# Fitting a minibinder to a Ferroplasma ribosomal protein

An isoleucine sits on a helix of the target, offering a greasy foothold amid polar and charged neighbors. On one side of it runs a loop, and on the other lie a leucine and a pair of arginines. The target is the large ribosomal subunit protein uL15/eL18 domain-containing protein from Ferroplasma, and the binder is a helical miniprotein of 68 residues.

Target sequence: MSIKVERKTSVHLIDVINNLLERSRESQSSFWRDIASRLNSSRNHYANVNLGKLDRYVSEGETVVIPGNLLSSGILHKKIRISALKASDKAKAKLAESGSEFIELKDLANENPKGTNLKIIK

Starting binder: DDLKEIIANLVDGGYEDDYEVLVYKYNMVFKFREETKDPKDKAFYQKQLNKLEPKIKKAYEELEKENQ

Predicted starting complex, target first:
Amino acid sequence: MSIKVERKTSVHLIDVINNLLERSRESQSSFWRDIASRLNSSRNHYANVNLGKLDRYVSEGETVVIPGNLLSSGILHKKIRISALKASDKAKAKLAESGSEFIELKDLANENPKGTNLKIIK
Amino acid sequence: DDLKEIIANLVDGGYEDDYEVLVYKYNMVFKFREETKDPKDKAFYQKQLNKLEPKIKKAYEELEKENQ
């Protein structure tokens, strides 16, 4: 029987999960608790979303939550706000060039504790 | 409820968590215990803290060995 090596939990991941759970409890809304639960599961279930997918599926001015990673492939022509567990440096640079914004999950949850009008992209 | 389920999974999971992660988990659960007024919830969180204590001690001892 071979032994699988699993990735260690990071302080960043735990910090995000803790903040989302606190906002969910305070707001009595399940939105951020659901995101936290997904991030607390196996990492092979994380979303991996490229900018090109966002351009196809998201409308101008929307705010997007990715339960996982924002990747840099493709071009985003729309001006949106995007939140994810992680974003590559190249993805962040492309967002800045297009006038879009990357926001940390815990900061978005502080601003919008109930998760109203947030679009989840997986 | 699902908050306690998430916390239990965090405490029981975490393969090869290092000292820093375990201490963060401890402080997180400690805060939830202090914030609730429900005695049953306090007891649940205390049980989770009790599970973390030996893991933290073991991780600290291994950290000390690596620094020698």

Plausible as they may be, all the structures and binding effects here are computed, and none is measured.

At the start, the binder's first helix lays L3, I6 and L10 across a target surface that includes L21 and that isoleucine, I14. Its second helix runs from target T9 to R25. Each candidate makes one or more swaps in the best design so far, called the reference, and the swaps carry forward only if the candidate comes out ahead.

## The helical face and its neighboring loop

The first candidate is I7E, at a first-helix isoleucine that only grazes target L21. The swap is predicted to weaken binding. No reliable bound arrangement emerges, so the cause is uncertain, though a charge may be unwelcome beside the leucine.

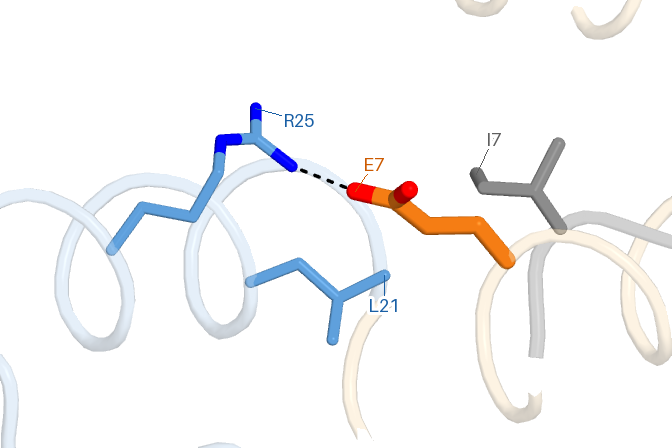
I7E near target L21 and R25, with the old side chain in gray, the new one in orange and target residues in blue. Only one of the repeated predictions is pictured each time, with dashes for its possible hydrogen bonds; the discussion ignores those that don't recur across predictions.

Next comes Q16's introduction alongside a helix swap, E16Q+Y24K. Binder E16 sits in a loop without a steady partner, while Y24, on the second helix, rests against target I14, D15 and N18 and hydrogen-bonds to D15. The modelled interaction gets stronger, and this becomes the reference.

K24 still touches I14 and forms a salt bridge with D15, a natural job for a long side chain with a positive tip. The binder's loop also engages: Q16 pairs backbone to backbone with target R7, D17 hydrogen-bonds to the side chain and backbone of target T9, and D18 forms a salt bridge with target K8. These links probably outweigh some lost packing at target S10 and V11, but neither swap can be credited alone.

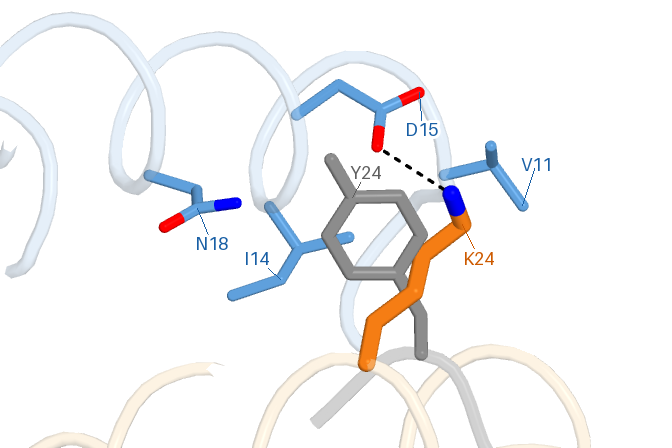
Y24K beside target V11, I14, D15 and N18.

I6L reshapes a first-helix residue that lies against target L21, R33 and S37. The prediction is essentially unchanged, so I6 stays. Leucine trades R33 for target A36 and keeps the backbone hydrogen bond to target N40, suggesting that either hydrophobic shape fits.

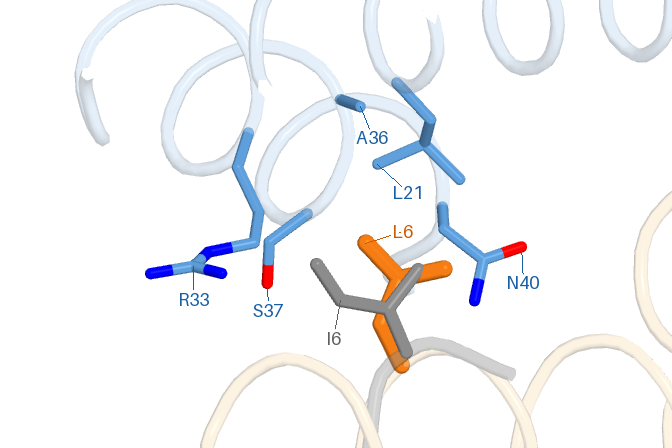
I6L among target L21, R33, A36, S37 and N40.

Near the binder's N-terminus, D2L replaces an aspartate that leans on target R33 and forms a salt bridge with it. The candidate comes out about level in the prediction and is not kept. Leucine rests against target R33 and S37, so added packing may offset the missing charge pair.

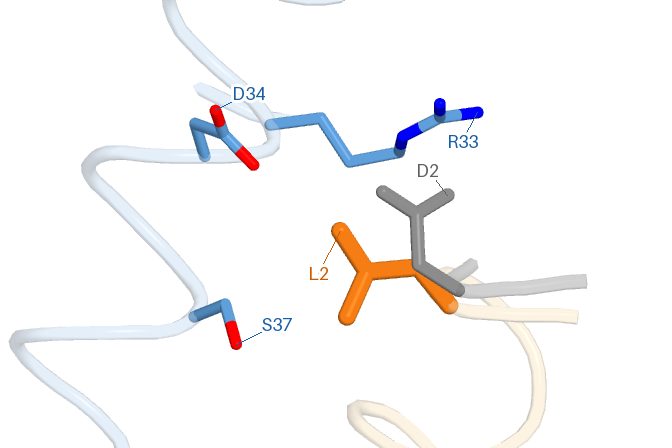
D2L with target R33, D34 and S37.

Q16V+V21E+F30K alters the loop residue paired with target R7, a second-helix valine touching target T9 and V11, and a phenylalanine with no lasting target contact. The predicted loss is large, and the binder finds no dependable placement. Burying a charge at position 21 is a plausible cause, although the swaps cannot be separated.

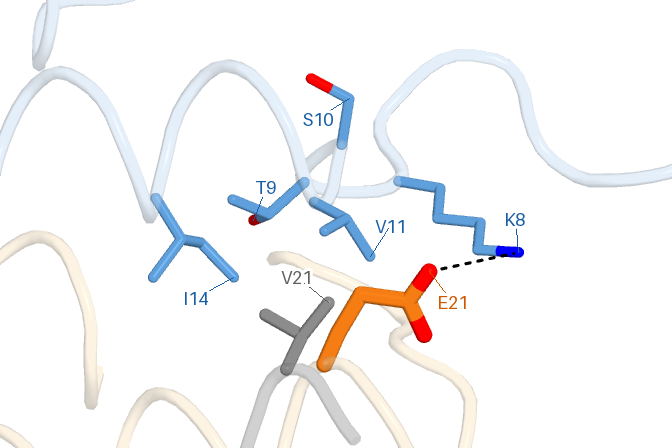
V21E near target K8, T9, S10, V11 and I14.

D17A trims the loop aspartate that hydrogen-bonds to target T9. The modelled interaction gets much weaker. Alanine has no steady partner, the binder shifts, and the salt bridge from binder D18 to target K8 disappears. The aspartate appears to position its neighbors as well as making its own bonds.

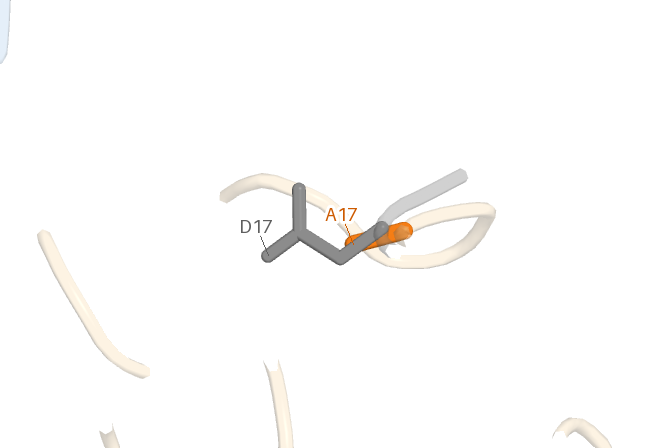
D17A, with the old binder laid onto the new pose.

In Q16V+M28F+N50D, the old glutamine pairs with the backbone of target R7, the second-helix methionine touches target N18, and the third-helix asparagine has no stable target contact. The combination is computed to be unfavorable. V16 preserves the backbone pairing and F28 reaches target L21, but binder F32 loses L21, and hydrogen bonds to target N40 and the T9 backbone go too. The new ring may nudge the helices out of place, though it is not tested alone.

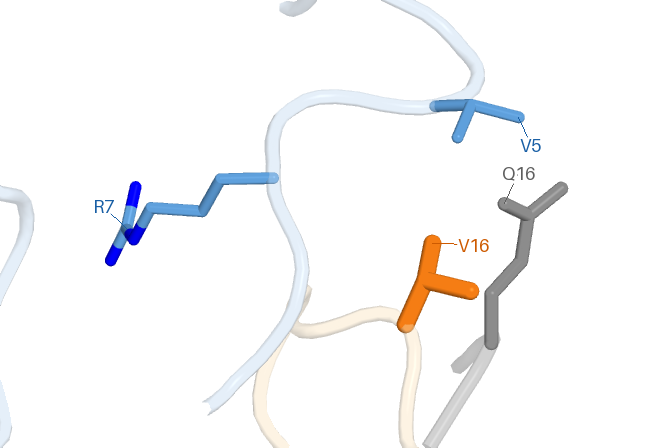
Q16V beside target V5 and R7.

## Arginines at both ends of the site

I7V+F32Y+E35D makes conservative swaps. Binder I7 skims target L21, while on the second helix F32 lies against L21 and R25, and E35 touches R25 and pairs with its charge. The result is a predicted gain, and all three swaps enter the reference.

Y32 now rests on R25 alone, D35 keeps the salt bridge with a shorter side chain, and V7 has no steady contact. A salt bridge from binder K31 to target E22 is lost. These contacts do not explain the improvement.

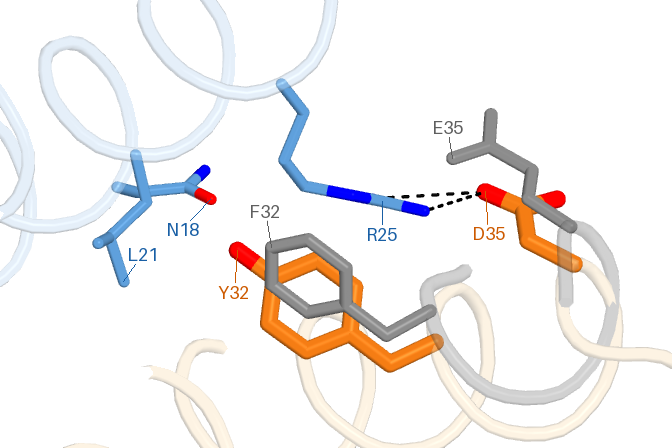
F32Y+E35D with target N18, L21 and R25.

D2W+L10S+D17E spans the site. Binder D2 pairs with target R33 close to the like-charged D34, L10 covers target I14 and N40, and D17 holds target T9. This candidate falls far behind in the prediction, with no convincing docked structure. Added bulk, lost hydrophobic cover and an overlong acid could each contribute.

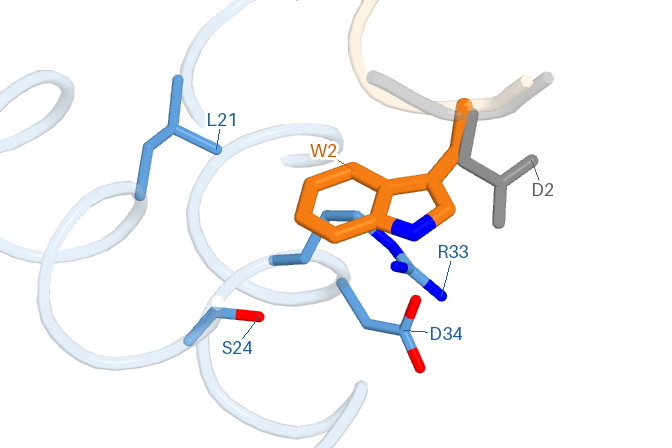
D2W laid onto the earlier design's pose, near target L21, S24, R33 and D34.

L3N+Q16E+M28V changes a leucine on target L21, a glutamine that now both hydrogen-bonds to and lies along target R7, and the methionine on target N18. Together they are predicted to weaken binding greatly. N3 still touches L21 and bonds to its backbone, and V28 still meets N18, but E16 merely brushes target K8. The binder's loop loses links to R7, K8 and the T9 backbone, which may account for the drop.

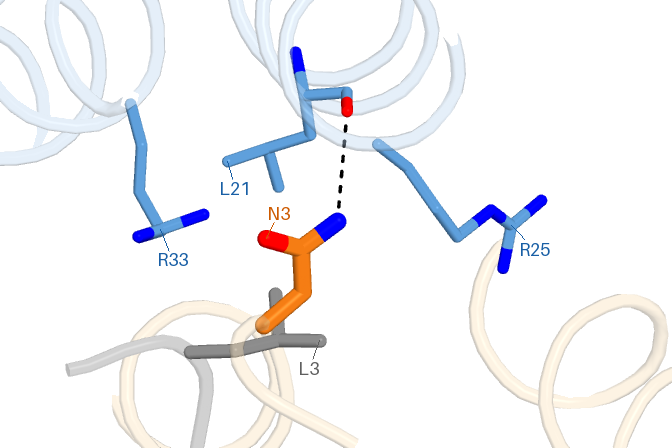
L3N near target L21, R25 and R33.

Q16E is then tried alone, at the same glutamine beside target R7. The modelled interaction holds about steady, and the reference keeps Q16. Glutamate retains the backbone pairing and adds a salt bridge to R7, perhaps too exposed to water to be worth much. The previous candidate's loss therefore seems to require L3N or M28V, alone or in combination with the other swaps.

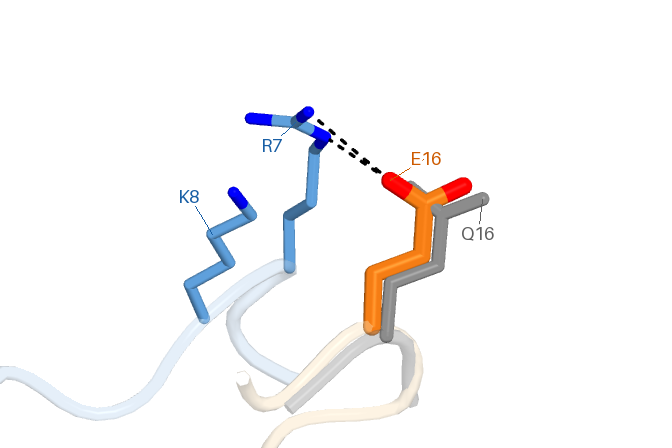
Q16E beside target R7 and K8.

L3Y puts an aromatic ring in place of the first-helix leucine that touches only target L21. It is predicted to strengthen binding and joins the reference. Tyrosine keeps L21, extends over target S24, R25 and R33, and hydrogen-bonds to S24. This mixed surface probably suits it, since the ring can lie against leucine and the arginine stems while the hydroxyl finds a polar partner.

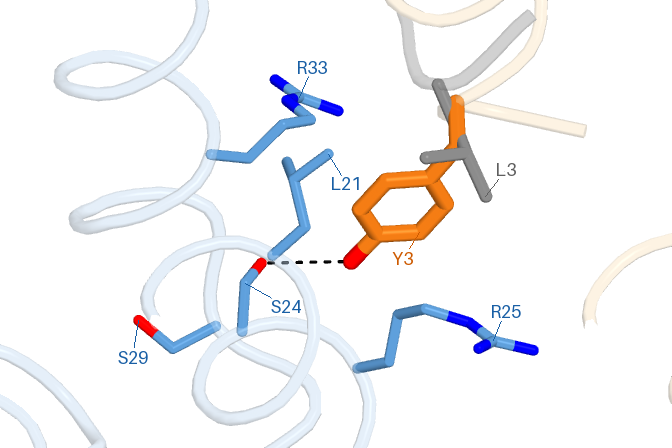
L3Y among target L21, S24, R25, S29 and R33.

## Around target T9 and I14

K25H swaps a second-helix lysine that hydrogen-bonds to target T9 and lies across I14. It is computed to be strongly unfavorable, and no trustworthy complex results. Lysine offers a flexible hydrocarbon stretch ending in a hydrogen-bond donor, and the shorter, stiffer histidine probably cannot serve both partners.

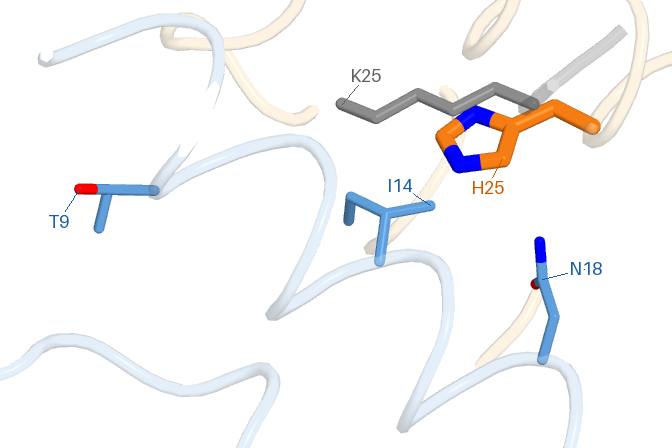
K25H with target T9, I14 and N18.

V21I adds a single carbon to the valine nestled against target T9, V11 and I14. It comes out far behind in the prediction. Isoleucine keeps T9 and V11 but loses I14, and binder D18 lets go of target K8. The space appears so closely fitted that even a little extra bulk disturbs the adjacent loop.

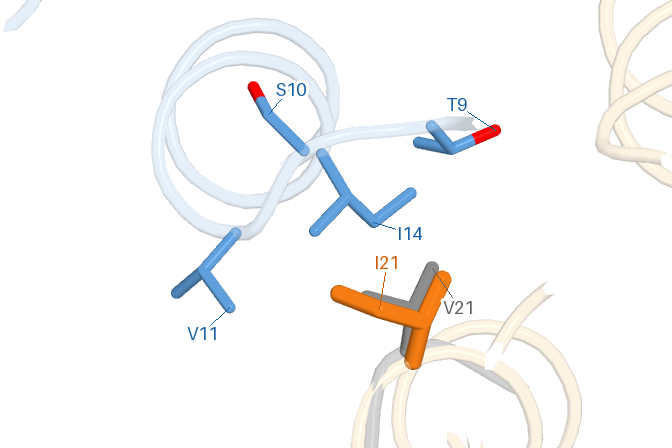
V21I against target T9, S10, V11 and I14.

D17I places a branched hydrophobic side chain where aspartate bonds to target T9. A large predicted loss follows, without a well-defined binding position. Like alanine, isoleucine has no side-chain hydrogen-bond acceptor, and its greater size seems to be no substitute.

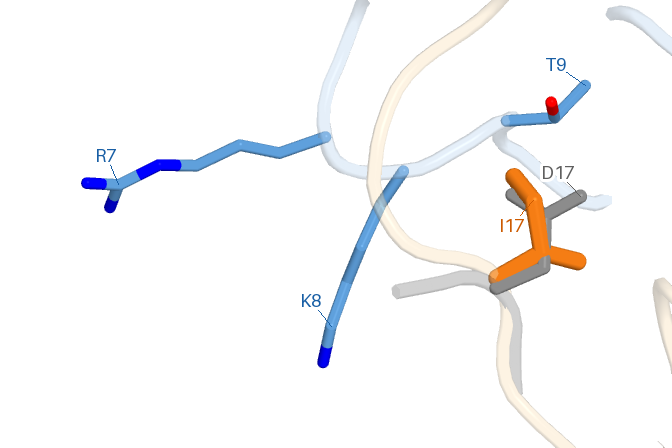
D17I laid onto the earlier design's pose, near target R7, K8 and T9.

Y15Q+D17Q changes that same aspartate along with a loop tyrosine whose backbone pairs with target E6 and R7. The modelled interaction becomes far weaker. Neither glutamine keeps a steady contact, the binder moves, and its hold on target K8 is lost. Polarity alone may be insufficient at position 17, though removing the tyrosine could also unsettle the loop.

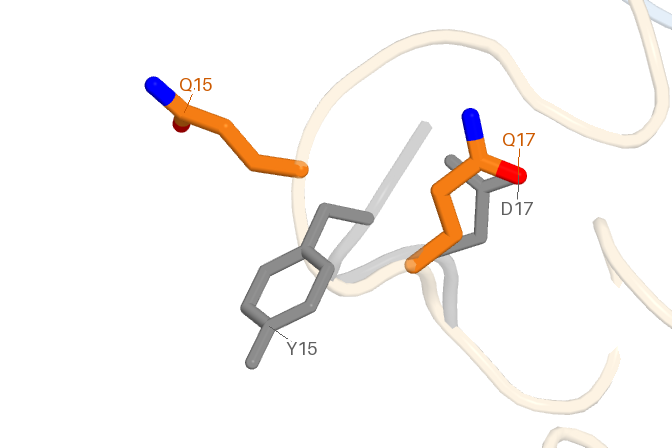
Y15Q+D17Q, with the old binder laid onto the new pose.

L10V+K24E shortens the leucine that touches target I14, I17 and N40, and reverses the charge of the lysine that lies on I14 and pairs with target D15. The pair is predicted to weaken binding sharply. V10 reaches only I17, E24 keeps I14 without the salt bridge, and binder D17 loses its bonds to T9. Both thinner packing and repulsion from D15 are reasonable suspects.

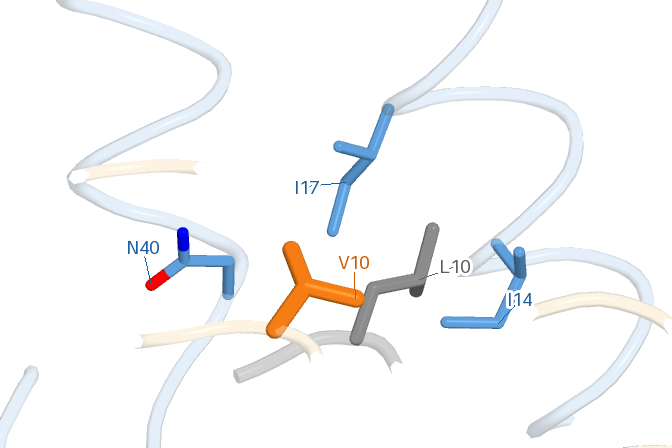
L10V beside target I14, I17 and N40.

Y3Q+G13M+D17Y replaces the tyrosine spread over target L21, S24, R25 and R33, a loop glycine with no regular partner, and the aspartate at target T9. The prediction puts it far behind, with no credible bound arrangement. The result fits the other swaps at position 17, but losing the ring at position 3 or glycine's flexibility could matter too.

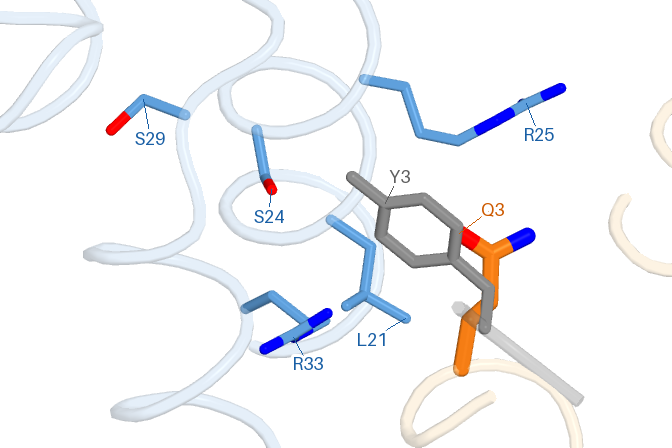
Y3Q laid onto the earlier design's pose, among target L21, S24, R25, S29 and R33.

D18E lengthens the loop aspartate that forms a salt bridge with target K8. The swap is computed to be highly unfavorable, and the binder cannot be placed with any certainty. Because the charge is unchanged, the likely issue is geometry, either in reaching K8 or in shaping the loop.

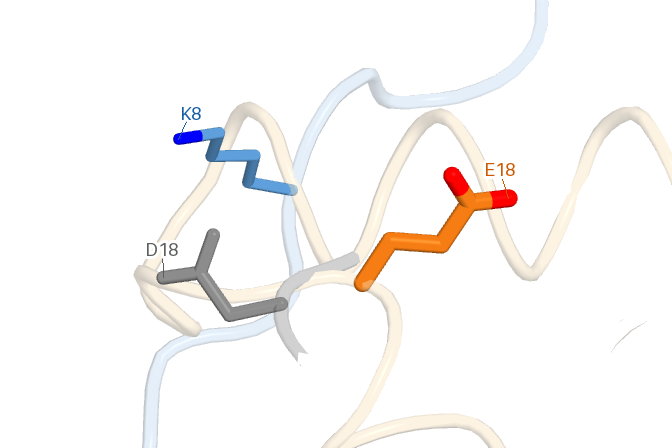
D18E beside target K8.

## The whole interface

The best design overall is the one produced by the L3Y candidate. It carries L3Y+I7V+E16Q+Y24K+F32Y+E35D and comes out far ahead of the start in the prediction, with a confidently modelled interface.

Final binder: DDYKEIVANLVDGGYQDDYEVLVKKYNMVFKYREDTKDPKDKAFYQKQLNKLEPKIKKAYEELEKENQ

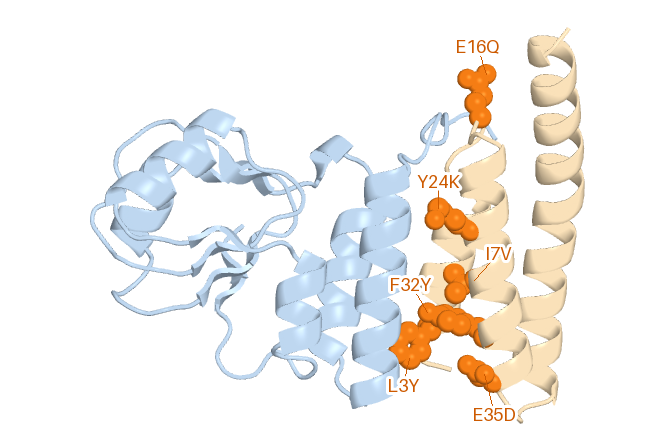
The final complex, with the target in pale blue, the binder in pale orange and side chains that differ from the start as orange spheres.

The predictions favor a binder loop that follows the target from E6 to T9. Binder residues 14 to 16 pair through their backbones, and position 16 accepts glutamine or glutamate. Short acids are preferred next: D17 for target T9 and D18 for target K8. Every candidate that replaces either aspartate brings a large predicted loss.

Around target I14, the favored binder has leucine at 10, a compact valine at 21, and lysines at 24 and 25 that combine packing with polar bonds to target D15 and T9. Near target L21, it has tyrosine at 3 and isoleucine or leucine at 6, with Y32 and D35 meeting target R25. Position 2 tolerates either aspartate or leucine.

The predictions argue against a negative charge at binder position 7, extra bulk at 21 and histidine at 25, and less directly against acids at 21 or 24. Near the target's loop, they favor matching side-chain length as closely as chemistry, since a single added carbon can greatly weaken the modelled interaction.